Side-chain swaps in a nanobody against an IrrE-like domain

The target was the IrrE N-terminal-like domain-containing protein from Companilactobacillus.

Target sequence: MSDVTTYLLNYALDNHIGFELLNGIDSDWPSLAIPERNMMFINTNWYKQEELPMVVAHEIGHMLNGDSCYMYDKSGVGKINAESAANKVAIDLLLQYCKDYDIHFNSYIMFLQQFCIPLRYEYIAKRKMVVM

Starting nanobody, numbered sequentially along the chain: QVQLVESGGGLVQAGGSLRLSCAASGALSSLGAVTWFRQAPGKEREFVAAVFGSGSITTYLPSVKGRFTISRDNAKNTVYLQMSSLKPEDTAVYYCGGFEKGPSYDTFRKEYWGQGTQVTVSS

Co-folded model of the target and the binder:
Amino acid sequence: MSDVTTYLLNYALDNHIGFELLNGIDSDWPSLAIPERNMMFINTNWYKQEELPMVVAHEIGHMLNGDSCYMYDKSGVGKINAESAANKVAIDLLLQYCKDYDIHFNSYIMFLQQFCIPLRYEYIAKRKMVVM
Amino acid sequence: QVQLVESGGGLVQAGGSLRLSCAASGALSSLGAVTWFRQAPGKEREFVAAVFGSGSITTYLPSVKGRFTISRDNAKNTVYLQMSSLKPEDTAVYYCGGFEKGPSYDTFRKEYWGQGTQVTVSS
């Protein structure tokens, strides 16, 4: 398990977020947060291990936001907003990890690539890293 | 593409049993997780149970644990919710949902939901 994934799981423990690590399941099976259960299920057998930090940070985002509408909104607008909000939290957590471990990037694009963050969130990373 | 259809709901006396089915029109194996939610009139939807992967990993709402069993039969393209020791508070419309395989942070990854099946438990 990578240093950044361990950092994120320790963050979850420190914030009383329940989690279960699943390593005996299909490698392409998605992780899932269930805030009503105070539990997130993390597929540590994920076939792209480089994505795992973003996966964990994203699920923590759902747990912190309490996305109770996420699965219920058939219009899709509530889902998009909840997913985007979870990804904003994920970016904050990954930036905090970089601060705590004195990790620097020459550009916000390199940060996005390092953590497999979708490029459509570049403006968020750019703004947060400029202020830093 | 997957369509989900719930069935097996109905009226039952307290202490009784029902088995709900969630039939998939596409390959059930394309879904990483299948969940059941329920919604009683005037209340928010409530998570009930989930089955992950090939079916060996399950989780439940605490108030139904020990009474409800979720299972997955990929050969029949169906997920079941076996409900026993039913109580009036279990009365609700039950919905199944399915989640595509893929990274959970991808906002374009598809989710599928059924239309629901009514369960009514009389005292």
């Amino acid at each position: 398990m990578s240093d950044v994934t361990t950092y994120l799981l320790n963050y979850a423990l420190d914030n009383h977020i329940g989690f279960e690590l699943l390593n005996g399941i299909d490698s392409d099976w998605p992780s899932l947060a269930i805030p009503e259960r105070n539990m997130m299920f993390i597929n540590t057998n994920w076939y792209k291990q480089e994505e795992l930090p973003m996966v964990v940070a994203h699920e923590i985002g759902h747990m912190l936001n309490g996305d109770s509408c996420y699965m219920y909104d058939k219009s899709g607008v509530g889902k998009i907003n909840a997913e985007s909000a979870a990804n904003k939290v994920a970016i904050d957590l990954l930036l905090q990890y970089c601060k705590d471990y004195d990790i620097h990037f020459n550009s916000y694009i390199m940060f996005l690539q390092q953590f497999c963050i979708p490029l459509r969130y570049e403006y968020i990373a750019k703004r947060k890293m400029v202020v830093m | 593409q997957v369509q989900l259809v719930e069935s097996g709901g109905g009226l039952v006396q307290a202490g009784g049993s029902l088995r709900l089915s969630c039939a998939a029109s596409g390959a059930l194996s394309s879904l990483g997780a299948v969940t059941w939610f329920r919604q009683a009139p005037g209340k928010e939807r409530e998570f009930v149970a989930a089955v992950f992967g090939s079916g060996s990993i399950t989780t439940y709402l605490p108030s139904v644990k020990g009474r409800f069993t979720i299972s997955r039969d990929n050969a029949k393209n169906t997920v079941y919710l076996q409900m026993s020791s039913l109580k009036p508070e279990d009365t609700a419309v039950y919905y199944c949902g399915g989640f595509e395989k893929g990274p959970s942070y991808d906002t374009f990854r598809k989710e599928y939901w059924g239309q629901g099946t009514q369960v009514t438990v009389s005292s």

Nothing was tested at the bench, and all structures and effects on binding are computed predictions.

The interface after the first step, A33V/F52L/R109S, was predicted to be less stable. Originally, A33 in CDR1 had touched target W29, F52 in CDR2 had rested against target W29, L32 and F41, and R109 in CDR3 had met target P30. The variant could not be placed reliably, so its contacts offered no explanation. The starting design remained the current lead.

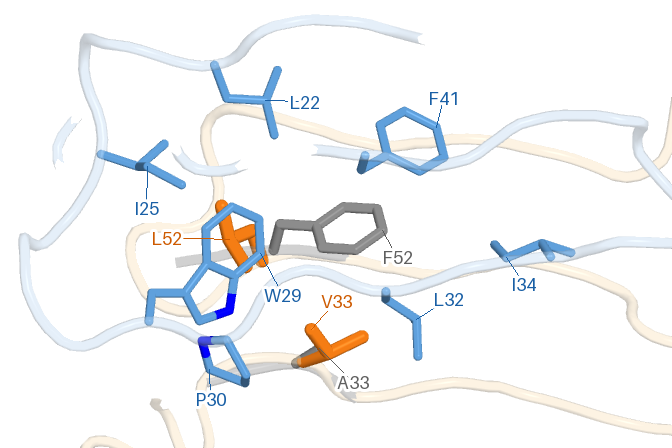
F52L and A33V laid onto the earlier pose near target W29, L32 and F41, with old side chains gray, new ones orange and target residues blue. Throughout, dashed lines are the polar contacts of just the one model drawn; the text counts only contacts that most of the models share.

Compared with the current lead, the binder carrying F52S/K101R/E111A showed a large loss of predicted affinity. Serine removed the ring at binder position 52, arginine replaced a lysine paired with target D28, and alanine shortened a side chain lying against target K79. Losing nonpolar surface may have hurt, but the new pose was too uncertain to tell.

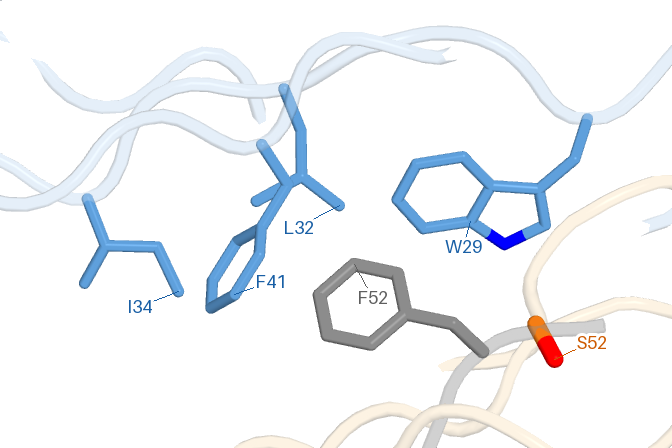
F52S with target W29, L32, I34 and F41.

Following G32W/K101S, the nanobody was expected to bind less tightly. The backbone of G32 in CDR1 had hydrogen-bonded to target W29, and tryptophan added considerable bulk there. Serine could not supply the charge that binder K101 had offered target D28. Again no dependable pose emerged, leaving the cause open.

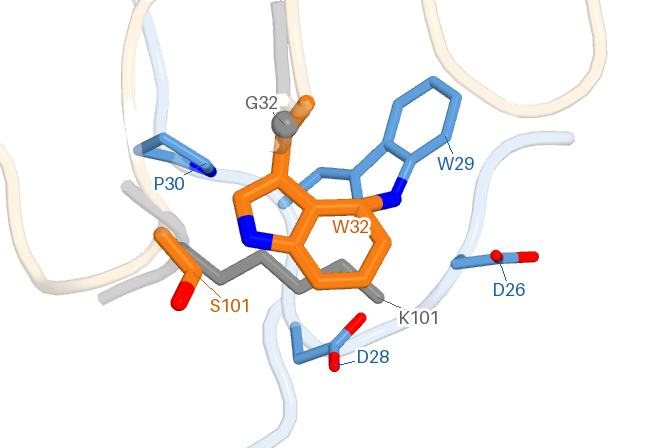
G32W and K101S with target D26, D28, W29 and P30.

The swaps S104L/F108D, both in CDR3, left the modelled hold on the target about the same. Binder S104 had hydrogen-bonded to target H58 and E59, whereas leucine leaned on target W46 and V55. Binder F108 had touched target R120, while aspartate found no lasting partner. New nonpolar contact perhaps offset the losses, which included the salt bridge from binder K101. The current lead was unchanged.

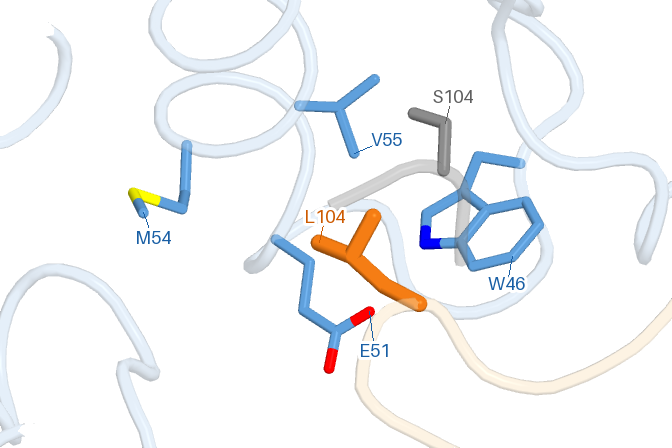
S104L with target W46, E51, M54 and V55, the old binder laid onto the new pose.

The interface after F52I/F99I/P103G was more stable in the prediction. Binder I52 kept the phenylalanine's contacts with target W29 and F41, though not L32. In CDR3, F99 had grazed target M71, and I99 grazed target L32 and Y70. Binder P103 had rested on target W46, whereas the glycine backbone hydrogen-bonded to target Y47. Elsewhere, binder K101 switched its salt bridge from target D28 to D26, and binder T59 gained a hydrogen bond to target R37. A more flexible loop may have settled better, although no swap could be credited alone. All three were carried forward in the current lead.

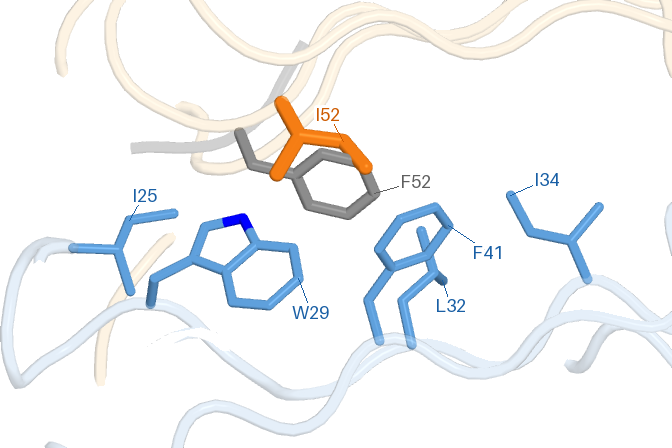
F52I with target I25, W29, L32, I34 and F41.

Against that design, I52S/G103P/E111S brought a loss of computed affinity. Binder S52 kept target W29 but no longer reached F41. The restored proline traded the bond to target Y47 for contact with W46. Binder E111 had formed a salt bridge with target K79, which serine only brushed. The pose shifted, and binder G102 lost its backbone bond to target D28, so the cost may have been spread across the interface.

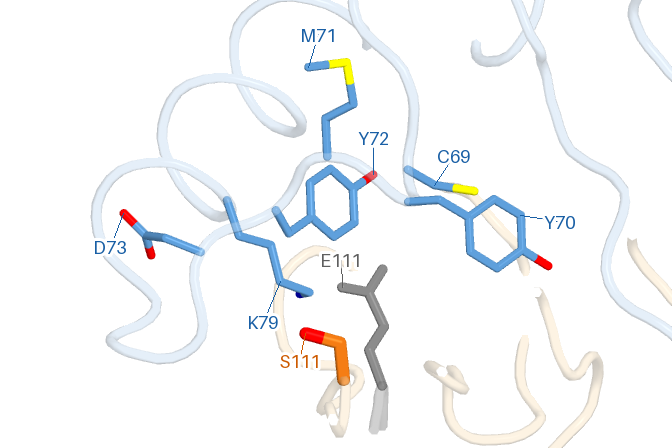
E111S with target C69, Y70, Y72, D73 and K79.

Following Y105M/F108D in CDR3, the nanobody was predicted to bind more tightly. Binder Y105 had lain against target E51, M54, V55, C116 and P118, hydrogen-bonding to the C116 backbone. Methionine gave up that bond and nestled among target M54, V55, H58 and P118, a largely nonpolar patch that plausibly suited a flexible, oily chain. Binder F108 had by now been touching target K79, while D108 had no persistent contact. The backbone bond to target Y47 also passed from binder G103 to G102. F108D had already appeared in a neutral step, hinting that methionine mattered, but neither swap was tried alone. This variant became the current lead, against which each later step was compared.

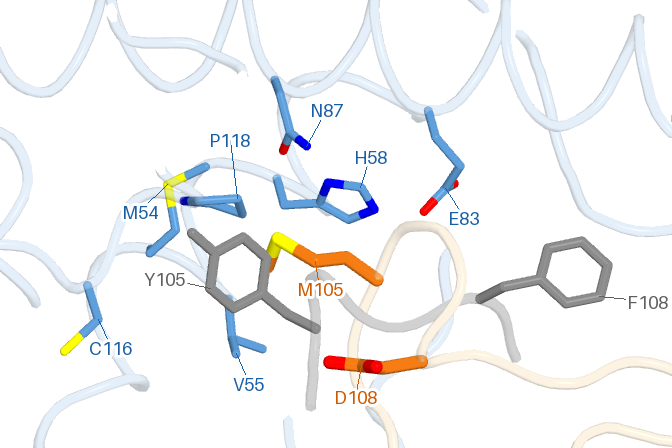
Y105M and F108D with target M54, V55, H58, E83 and P118.

With G53A/E111D, the predicted hold was looser. In CDR2, G53 had skimmed target I25 and W29, and alanine pressed against W29. Binder E111 was now only near target C69 and K79, whereas aspartate formed a salt bridge with K79. These apparent gains did not explain the result. The cost may have lain elsewhere in CDR3, where M105 left target P118 and G102 lost its bond to target Y47.

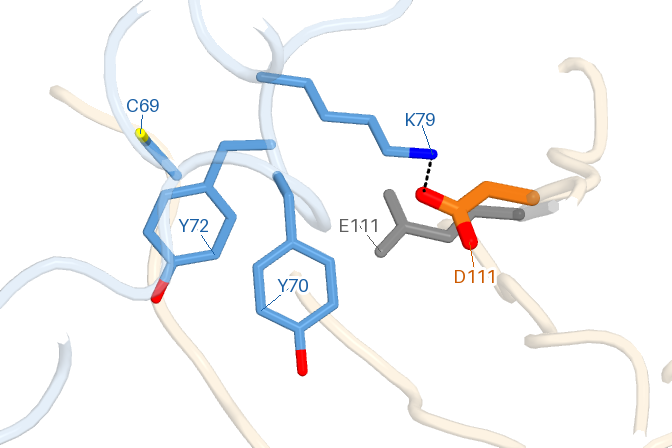
E111D with target C69, Y70, Y72 and K79.

The modelled interface after G53D/S54R/R109G was far less stable. Binder S54 had lacked a regular partner, and arginine there paired with target D26, but binder D53, replacing the glycine, put a negative charge near that same residue. In the current lead, R109 formed a salt bridge with target E59 and hydrogen bonds to the target S31 backbone and, through its own backbone, to K79. Glycine merely brushed K79. Repulsion and the missing arginine probably outweighed the new pairing.

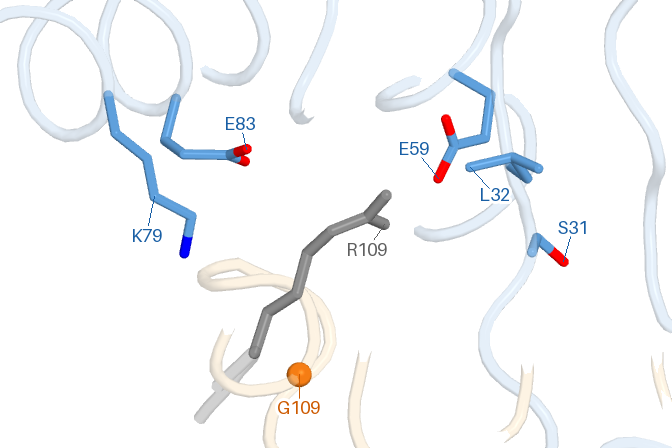
R109G with target S31, E59, K79 and E83.

Relative to the current lead, the binder carrying G102V/R109P showed a steep drop in predicted affinity. The backbone of binder G102 had bonded to target D28 and Y47, whereas valine made only glancing contact with D28. Binder P109 touched target P30 and kept the backbone bond to K79, but could not replace arginine's links to target S31 and E59. Either loss could have been costly.

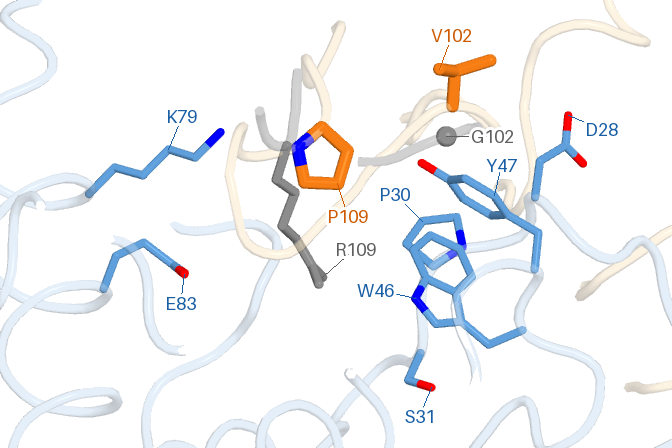
R109P and G102V with target D28, P30, S31, Y47 and K79.

Following I99L/G103D/D106P, weaker binding was expected. Binder L99 touched target P30, as I99 did in the current lead. Binder G103 had lain lightly by target P30 and W46, and aspartate took over the Y47 bond from binder G102. Binder D106, despite nearby target E83, had formed a salt bridge with target R120, hydrogen bonds to N87 and Y121, and backbone bonds to K79 and E83. Proline instead sat against target V55 and H58. Dismantling that polar network seemed the likeliest cause.

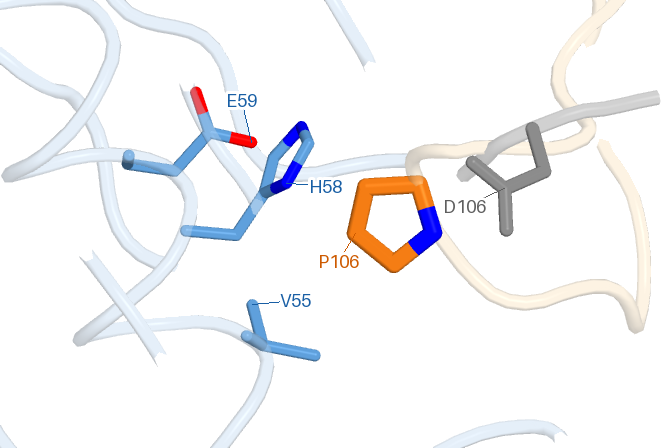
D106P with target V55, H58 and E59, the old binder laid onto the new pose.

The swaps K101F/G102Y/R109N made the computed hold much looser. Binder K101 had paired with target D26 and lain along D28 and W29, while phenylalanine met only target P30. Binder Y102 kept neither of glycine's backbone bonds, and N109 retained only the backbone bond to target K79. Removing positive charges probably suited this acidic surface poorly, though their effect could not be separated from that of losing glycine.

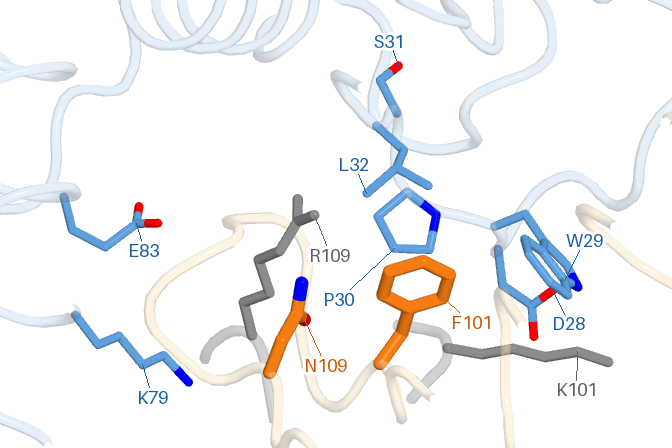
R109N and K101F with target D28, W29, P30, S31 and K79.

The interface after I52M/G102K/G103L was predicted to be much less stable. Binder M52 touched target L32 and F41, just as I52 now did. Binder K102 kept the backbone bond to target D28 but not to Y47, and L103, like the glycine before it, made only faint contacts. Binder I99 lost target P30, and S104 lost target W46. Adding side chains to both glycines may have distorted the loop.

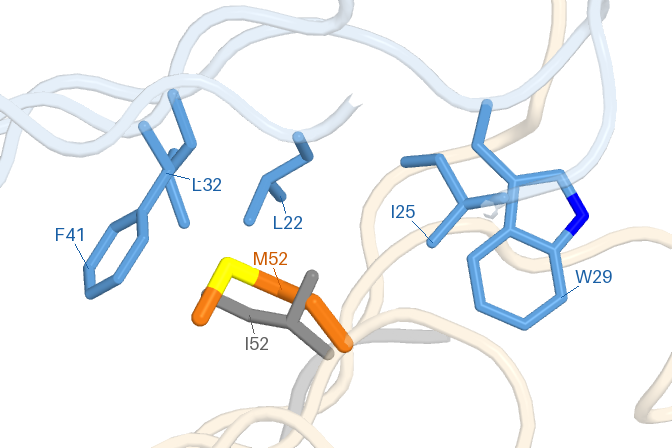
I52M with target L22, I25, W29, L32 and F41.

Compared with the current lead, S104F/D106F lowered the modelled affinity. Binder S104 had touched target W46, while phenylalanine lay against target V55 and H58, and binder M105 lost its own contact with H58. Binder F106 met target E51, C116, I117 and P118 instead of aspartate's partners around R120. As with proline, nonpolar contact apparently failed to repay the lost polar bonds.

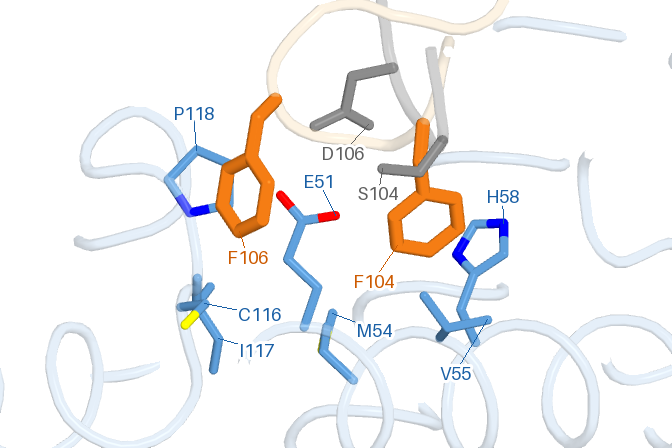
D106F and S104F with target V55, H58, C116 and P118, the old binder laid onto the new pose.

Following L31F/G102L, the nanobody was expected to bind far less tightly. L31 in CDR1 had made no consistent contact, and phenylalanine only grazed target W29. Binder L102 skimmed target P30 and W46 without glycine's backbone bonds, and binder D106 lost its bonds to target E83 and N87. Every variant replacing G102 had fared much worse, always alongside other swaps, suggesting that the loop needed glycine's small size or backbone freedom.

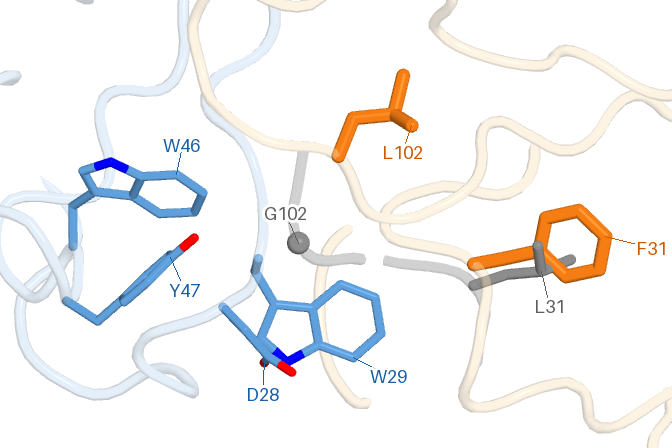
G102L and L31F with target D28, W29, W46 and Y47.

The best design overall carried F52I/F99I/P103G/Y105M/F108D. It was predicted to bind far better than the start, with a confidently modelled interface.

Final sequence: QVQLVESGGGLVQAGGSLRLSCAASGALSSLGAVTWFRQAPGKEREFVAAVIGSGSITTYLPSVKGRFTISRDNAKNTVYLQMSSLKPEDTAVYYCGGIEKGGSMDTDRKEYWGQGTQVTVSS

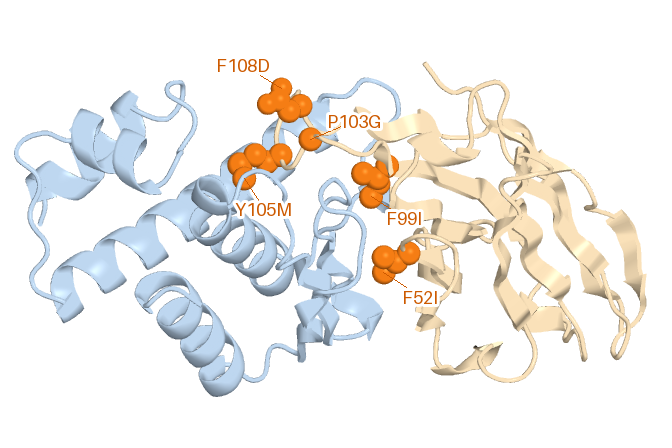
The final complex, with the target pale blue, the binder pale orange and side chains that differ from the start shown as orange spheres.

For this target, the predictions favored an interface carried mainly by CDR3: K101 for target D26, G102 for backbone bonds to target D28 and Y47, D106 for the polar site around target R120, and R109 for target E59. They also favored glycine at binder position 103 and nonpolar side chains, with M105 against target M54, V55, H58 and P118, I99 against target P30, and I52 against target L32 and F41. Framework contacts with target R37 and Y70 completed the interface but were never varied. Since swaps always came in groups, each preference remained an inference. The predictions argued against adding a side chain at 102, removing the charge at 101, 106 or 109, shrinking 52 to serine, or placing an acid beside target D26.